# Tuning a minibinder against a DUF3846 protein

The target is a DUF3846 domain-containing protein from Eubacteriales: MNNNMMTVLLVQPGKYPVEITMEDTLQELQKQVGGTIEIVYPWPDRSVGLVCHDEGKLLGLPLNRALPEIGDAIAGNFLLCGLCDTEDGGSLCSLPPDQMAYMKQHFREPHFFIESAEGVGYFRVTPKVYDNLMGKPKKKPSREQGER

The starting design is a minibinder of 94 residues: EIVDEEQISFYIFKDGNKVEITVDVKGITEEDLKELMKLVFEIVLSYLKGNKDKMKEKLEKLREILRKNPNVTLEFDADDDKKEDFEKYFYEVI

The site centers on the target's strands, which carry F112, I114 to S116, and G119 to R124. Loop residues such as E118, V125 and T126 lie around them, and a helix contributes V129, N132 and L133. The binder's first strand pairs with the target's backbone at Y122 and R124, while its first helix lies across the neighboring, largely hydrophobic surface.

All structures and effects on binding described here are computed, and none has been measured.

## E6H, E30H and L33M

What happens with histidines at binder positions 6 and 30 and a methionine at 33? The combination is predicted to be neutral, so the starting design stays.

On the first strand, H6 touches target V129 where E6 touched T126. On the first helix, H30 keeps the glutamate's hydrogen bond to target N132, and M33 adds V129 to the leucine's contact with L133. Similar contacts seem to be on offer to either set of side chains.

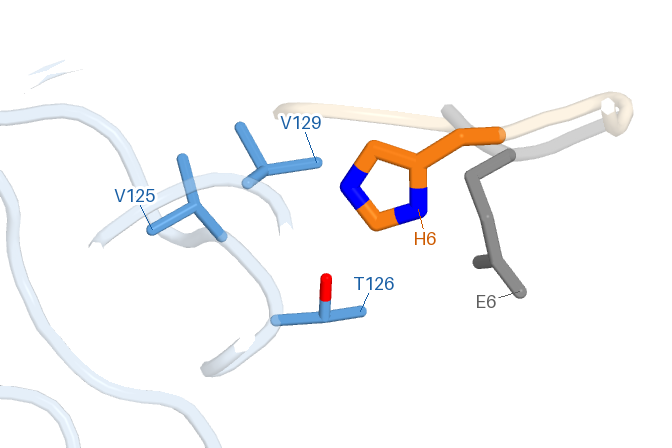
E6H beside target V125, T126 and V129, with the old side chain in gray, the new one in orange and target residues in blue. The close-ups each come from a single predicted structure, whose polar contacts are dashed; a bond that most other predictions lack is treated as absent in the text.

## I12M, K49I and V72I

How does the binder fare with new hydrophobic side chains in its first strand, first helix and a loop? This variant is predicted to be strongly beneficial and becomes the best design so far, with all three mutations carried forward.

I12 only grazes target V120 and G121, whereas the longer, more flexible M12 settles against both. I49 gives up the lysine's salt bridge to target E118, and position 72 has no lasting target contact with either residue. Binder E6 also leaves target T126. Better packing at 12 is a plausible explanation, but no mutation is isolated.

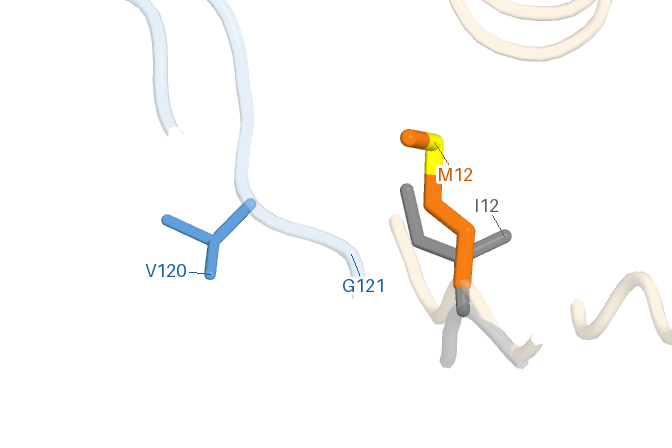
I12M beside target V120 and G121.

## F10L, Y11W and F41N

Can three of the binder's aromatic residues be exchanged at once? The result is predicted to be strongly deleterious, and the mutations are dropped.

L10 keeps target Y122 and F123 but loses G121. W11 preserves the strand pairing, though not the tyrosine's hydrogen bond to target R124. On the helix, F41 spans target I114 to S116 and G119 to G121, while the small, polar N41 reaches only I114. Lost coverage probably outweighs the new contacts elsewhere, which include a salt bridge from binder K54 to target E118.

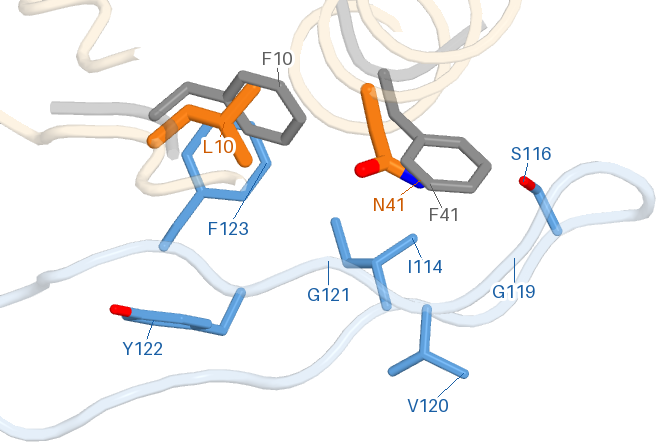
F41N and F10L with target I114, S116 and G119 to F123.

## F10V

What about valine alone at position 10, in the binder's pairing strand? It is predicted to be highly deleterious and is not kept.

F10 lies along target G121, Y122 and F123, but V10 reaches only F123. Other contacts go too, including binder K14's hydrogen bond to the backbone of target E118. Glycine has no side chain, so a ring can lie close against it, and valine is probably too short to cover that space.

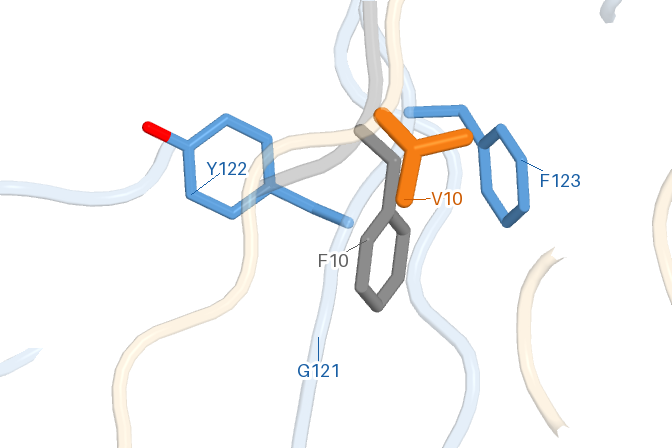
F10V beside target G121, Y122 and F123.

## Y11I

Does the next residue along the strand need its ring? Y11I is predicted to be neutral, leaving the best design so far unchanged.

Isoleucine keeps the backbone hydrogen bond to target Y122 and still rests against Y122 and R124. The tyrosine's hydrogen bond to R124 disappears at no evident net cost. This suggests that strand pairing and some hydrophobic bulk are enough here.

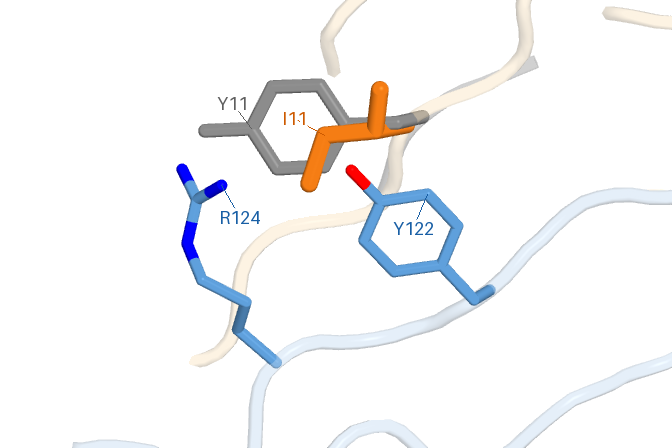
Y11I beside target Y122 and R124.

## S9V

How does valine compare with serine at position 9 of the same strand? The model predicts a beneficial effect, and S9V joins the best design so far.

Both residues make the same backbone hydrogen bond to target R124. The gains appear farther along, where binder F13 now contacts target P68 and Y122. Valine branches at its beta carbon and favors strand geometry, so it may steady the edge that pairs with the target.

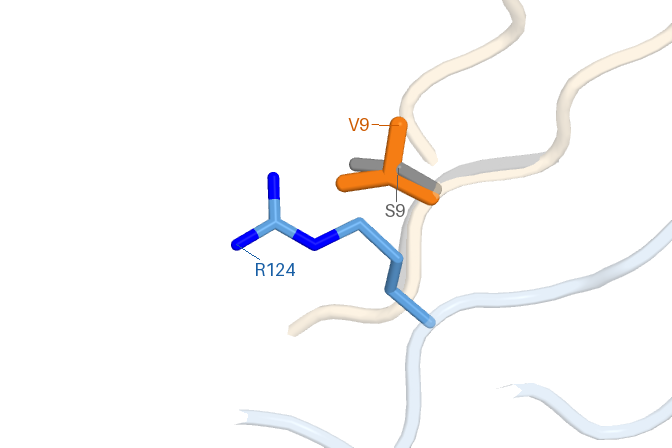
S9V beside target R124.

## F41H

Can histidine stand in for phenylalanine on the binder's first helix? The swap is predicted to be strongly deleterious, so F41 stays.

Like asparagine before it, H41 retains only target I114, losing E115, S116 and the stretch from G119 to G121. Both replacements are smaller and more polar than phenylalanine. The likely lesson is that this patch wants a broad, nonpolar face.

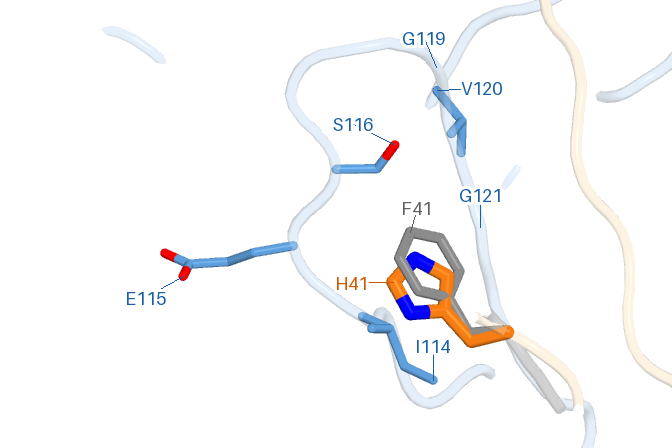
F41H with target I114 to S116 and G119 to G121.

## K14I and M37I

What do isoleucines do at strand position 14 and helix position 37? Together they are predicted to be very deleterious, and neither is retained.

I14 only brushes target E118, without the hydrogen bond that K14 makes to its backbone. I37 keeps target F123 and L133 but trades F112 for I114. The missing bond, isoleucine's shorter reach or its poorer fit in a helix could each contribute, and this variant cannot separate them.

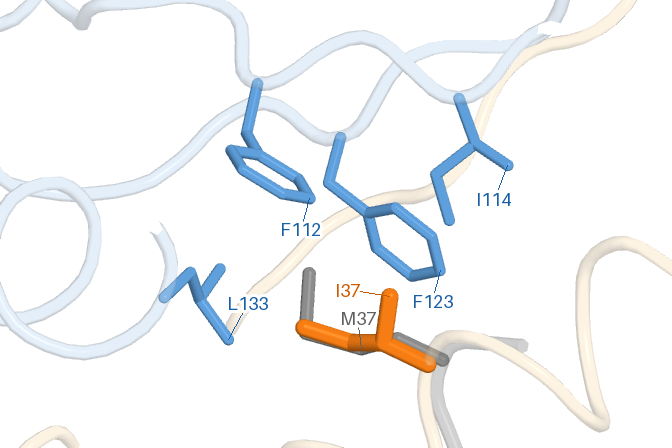
M37I among target F112, I114, F123 and L133.

## Y11F and E30V

What follows from removing polar groups at binder positions 11 and 30? The pair is predicted to be beneficial, and both mutations enter the best design so far.

F11 keeps the strand pairing and its contacts with target Y122 and R124, giving up the hydroxyl's hydrogen bond. V30 still touches target N132 but loses the glutamate's hydrogen bond there and its salt bridge to K138. Meanwhile, binder E6 replaces E5 against target T126 and V129, and forms a hydrogen bond to T126. The lost polar bonds appear dispensable, perhaps because water competes for them, but neither mutation can take the credit alone.

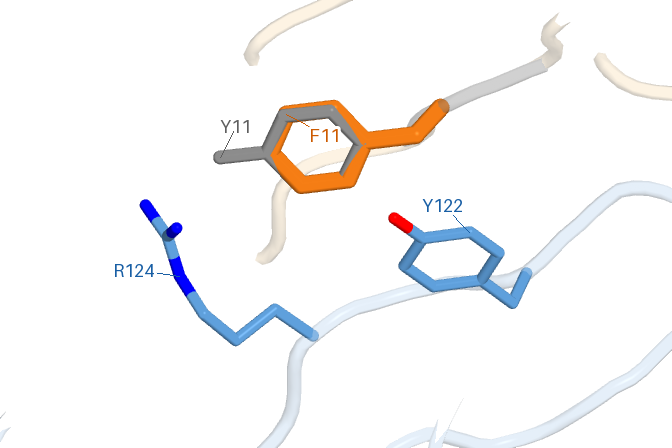
Y11F beside target Y122 and R124.

## M37Y

Is there room for an aromatic ring at helix position 37? Tyrosine is predicted to be strongly deleterious and is discarded.

Y37 keeps methionine's contacts with target F112, F123 and L133, and even adds V125. However, binder I8 loses V125, and binder E6 and F41 slip from target T126 and E115, respectively. The rigid ring may displace its neighbors, where a flexible methionine can bend to fit.

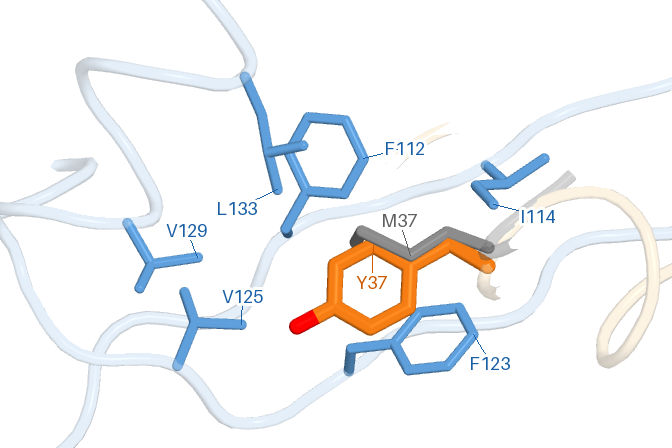
M37Y among target F112, I114, F123, V125, V129 and L133.

## I43V, K82L and K88R

Do changes in the binder's first helix, a loop and its third helix register? Their combined effect is predicted to be neutral, and they are not carried forward.

None of these positions has a persistent target contact before or after. Elsewhere, binder L45 gains target G119 while F10 loses Y122, shifts with little apparent net effect.

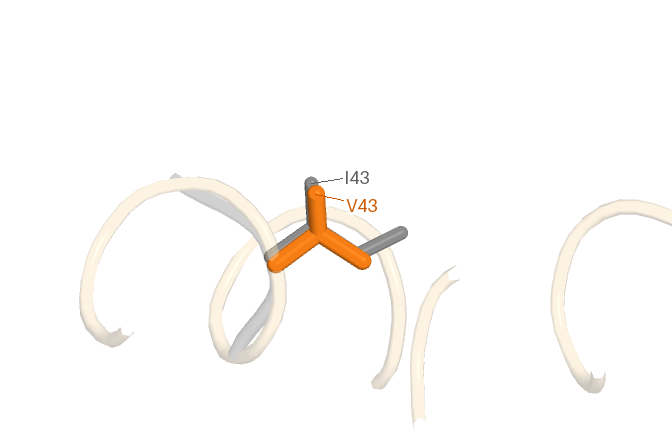
I43V, with no target residue close enough to be drawn.

## I8L

Does it matter where the side chain branches at strand position 8? Leucine is predicted to be neutral, so I8 remains.

Both isomers sit against target F123 and V125, suggesting that either shape supplies suitable hydrophobic bulk. Binder E6 loses its hold on target T126 without a clear penalty.

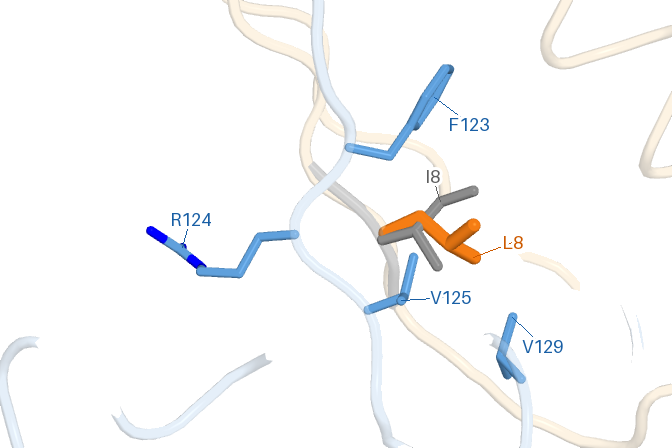
I8L with target F123, R124, V125 and V129.

## I8L, K14R and K88R

What if that leucine comes with two lysine-to-arginine swaps? The prediction is again neutral, and the best design so far stands.

L8 contacts the same target residues as I8, and R88 stays clear of the target. R14 preserves the hydrogen bond to the backbone of target E118, as suits another long, positively charged donor. Binder I49 gains a contact with E118, while E6 again leaves target T126.

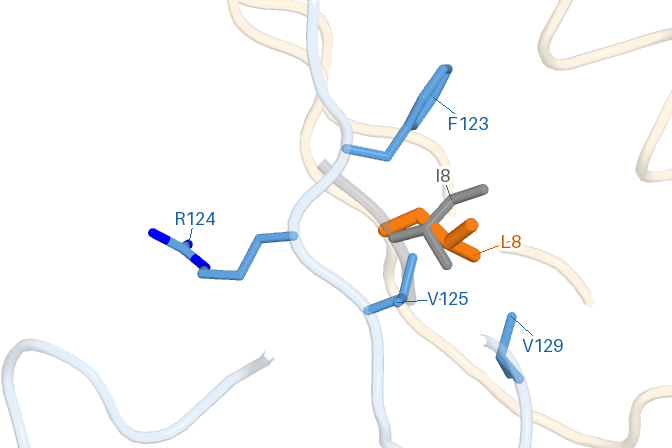
I8L in the three-mutation variant, with target F123, R124, V125 and V129.

## F10Y, V30I and L33S

How does the binder respond to a tyrosine in its strand and two changes in its helix? This set is predicted to be strongly deleterious and is rejected.

The variant cannot be placed reliably on the target, so its contacts are unknown. Before mutation, F10 covers target G121 to F123, V30 touches N132 and L33 meets L133. A crowded hydroxyl at 10 or lost hydrophobic packing at 33 might be responsible, but both ideas are speculative.

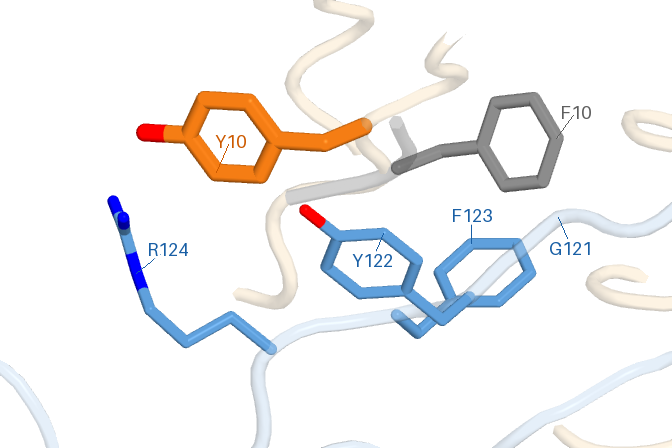
F10Y with target G121 to R124, shown with the variant overlaid on the earlier design's pose.

## Q7N, F10I and I49K

What about shortening residue 7, placing isoleucine at 10 and restoring lysine at 49? A large deleterious effect is predicted, and none of the three is kept.

N7 loses a faint contact with target R124, and K49 only skims target E118, without recovering its original salt bridge. I10 grazes target F123 and leaves G121 and Y122, while binder E6 loses target T126 and V129. The resemblance to F10V makes the missing ring the leading suspect, though it is not isolated here.

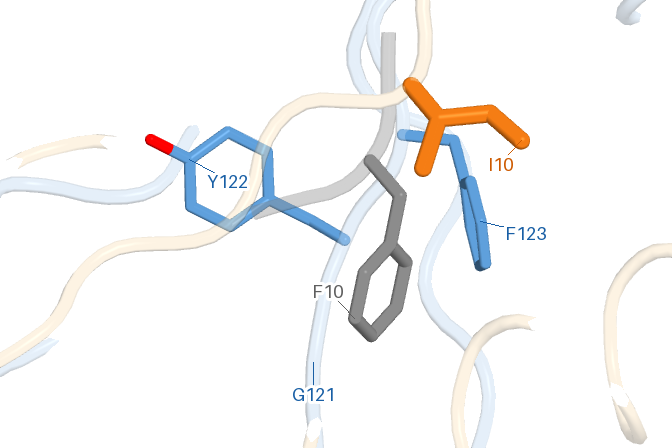
F10I beside target G121, Y122 and F123.

## V3I

Does a larger side chain in the binder's N-terminal loop make a difference? V3I is predicted to be neutral and is not adopted.

V3 lightly brushes target V129 and N132. I3 meets N132 more fully, but binder E6 loses its contacts with target T126, so the changes may offset each other.

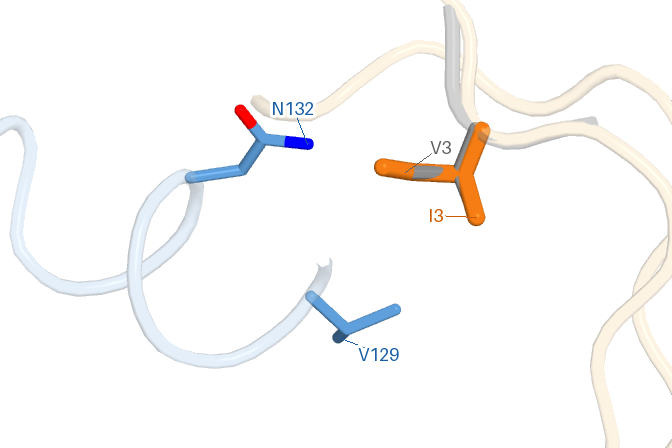
V3I beside target V129 and N132.

## What this target wants

The best design overall carries S9V, Y11F, I12M, E30V, K49I and V72I. It is predicted to be a large improvement on the start, with a confidently modelled interface.

Its sequence is: EIVDEEQIVFFMFKDGNKVEITVDVKGITVEDLKELMKLVFEIVLSYLIGNKDKMKEKLEKLREILRKNPNITLEFDADDDKKEDFEKYFYEVI

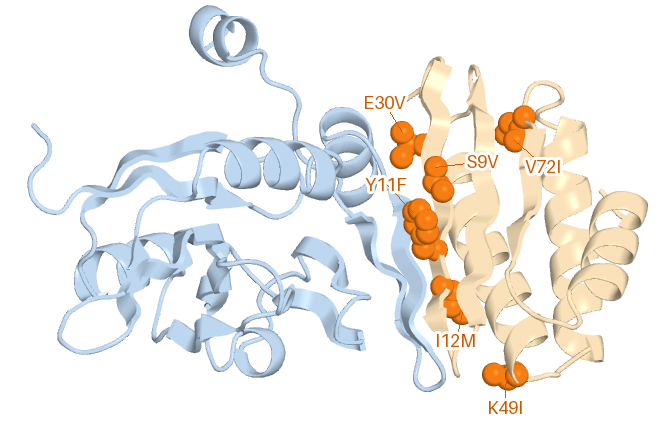
The final complex, with the target in pale blue, the binder in pale orange and side chains that differ from the start as orange spheres.

The predictions favor a binder strand that pairs with target R124 and Y122 through positions 9 and 11. Valine suits 9, while 11 accepts phenylalanine, tyrosine or isoleucine. Position 8 takes isoleucine or leucine against target F123 and V125, and lysine or arginine at 14 can bond to the backbone of target E118. Methionine at 12 and valine at 30 belong to improved variants, though their individual contributions are unresolved.

The clearest predicted preferences are for phenylalanine at binder position 10, over target G121 to F123, and at 41, over target I114 to S116 and G119 to G121. Flexible methionine is favored at 37, among target F112, F123 and L133, with a hydrophobic neighbor at 33.

The predictions argue against small aliphatic residues at 10, polar replacements at 41 and tyrosine at 37. They also suggest that the salt bridges from positions 30 and 49 can be given up, and that close nonpolar packing beside a paired strand matters more.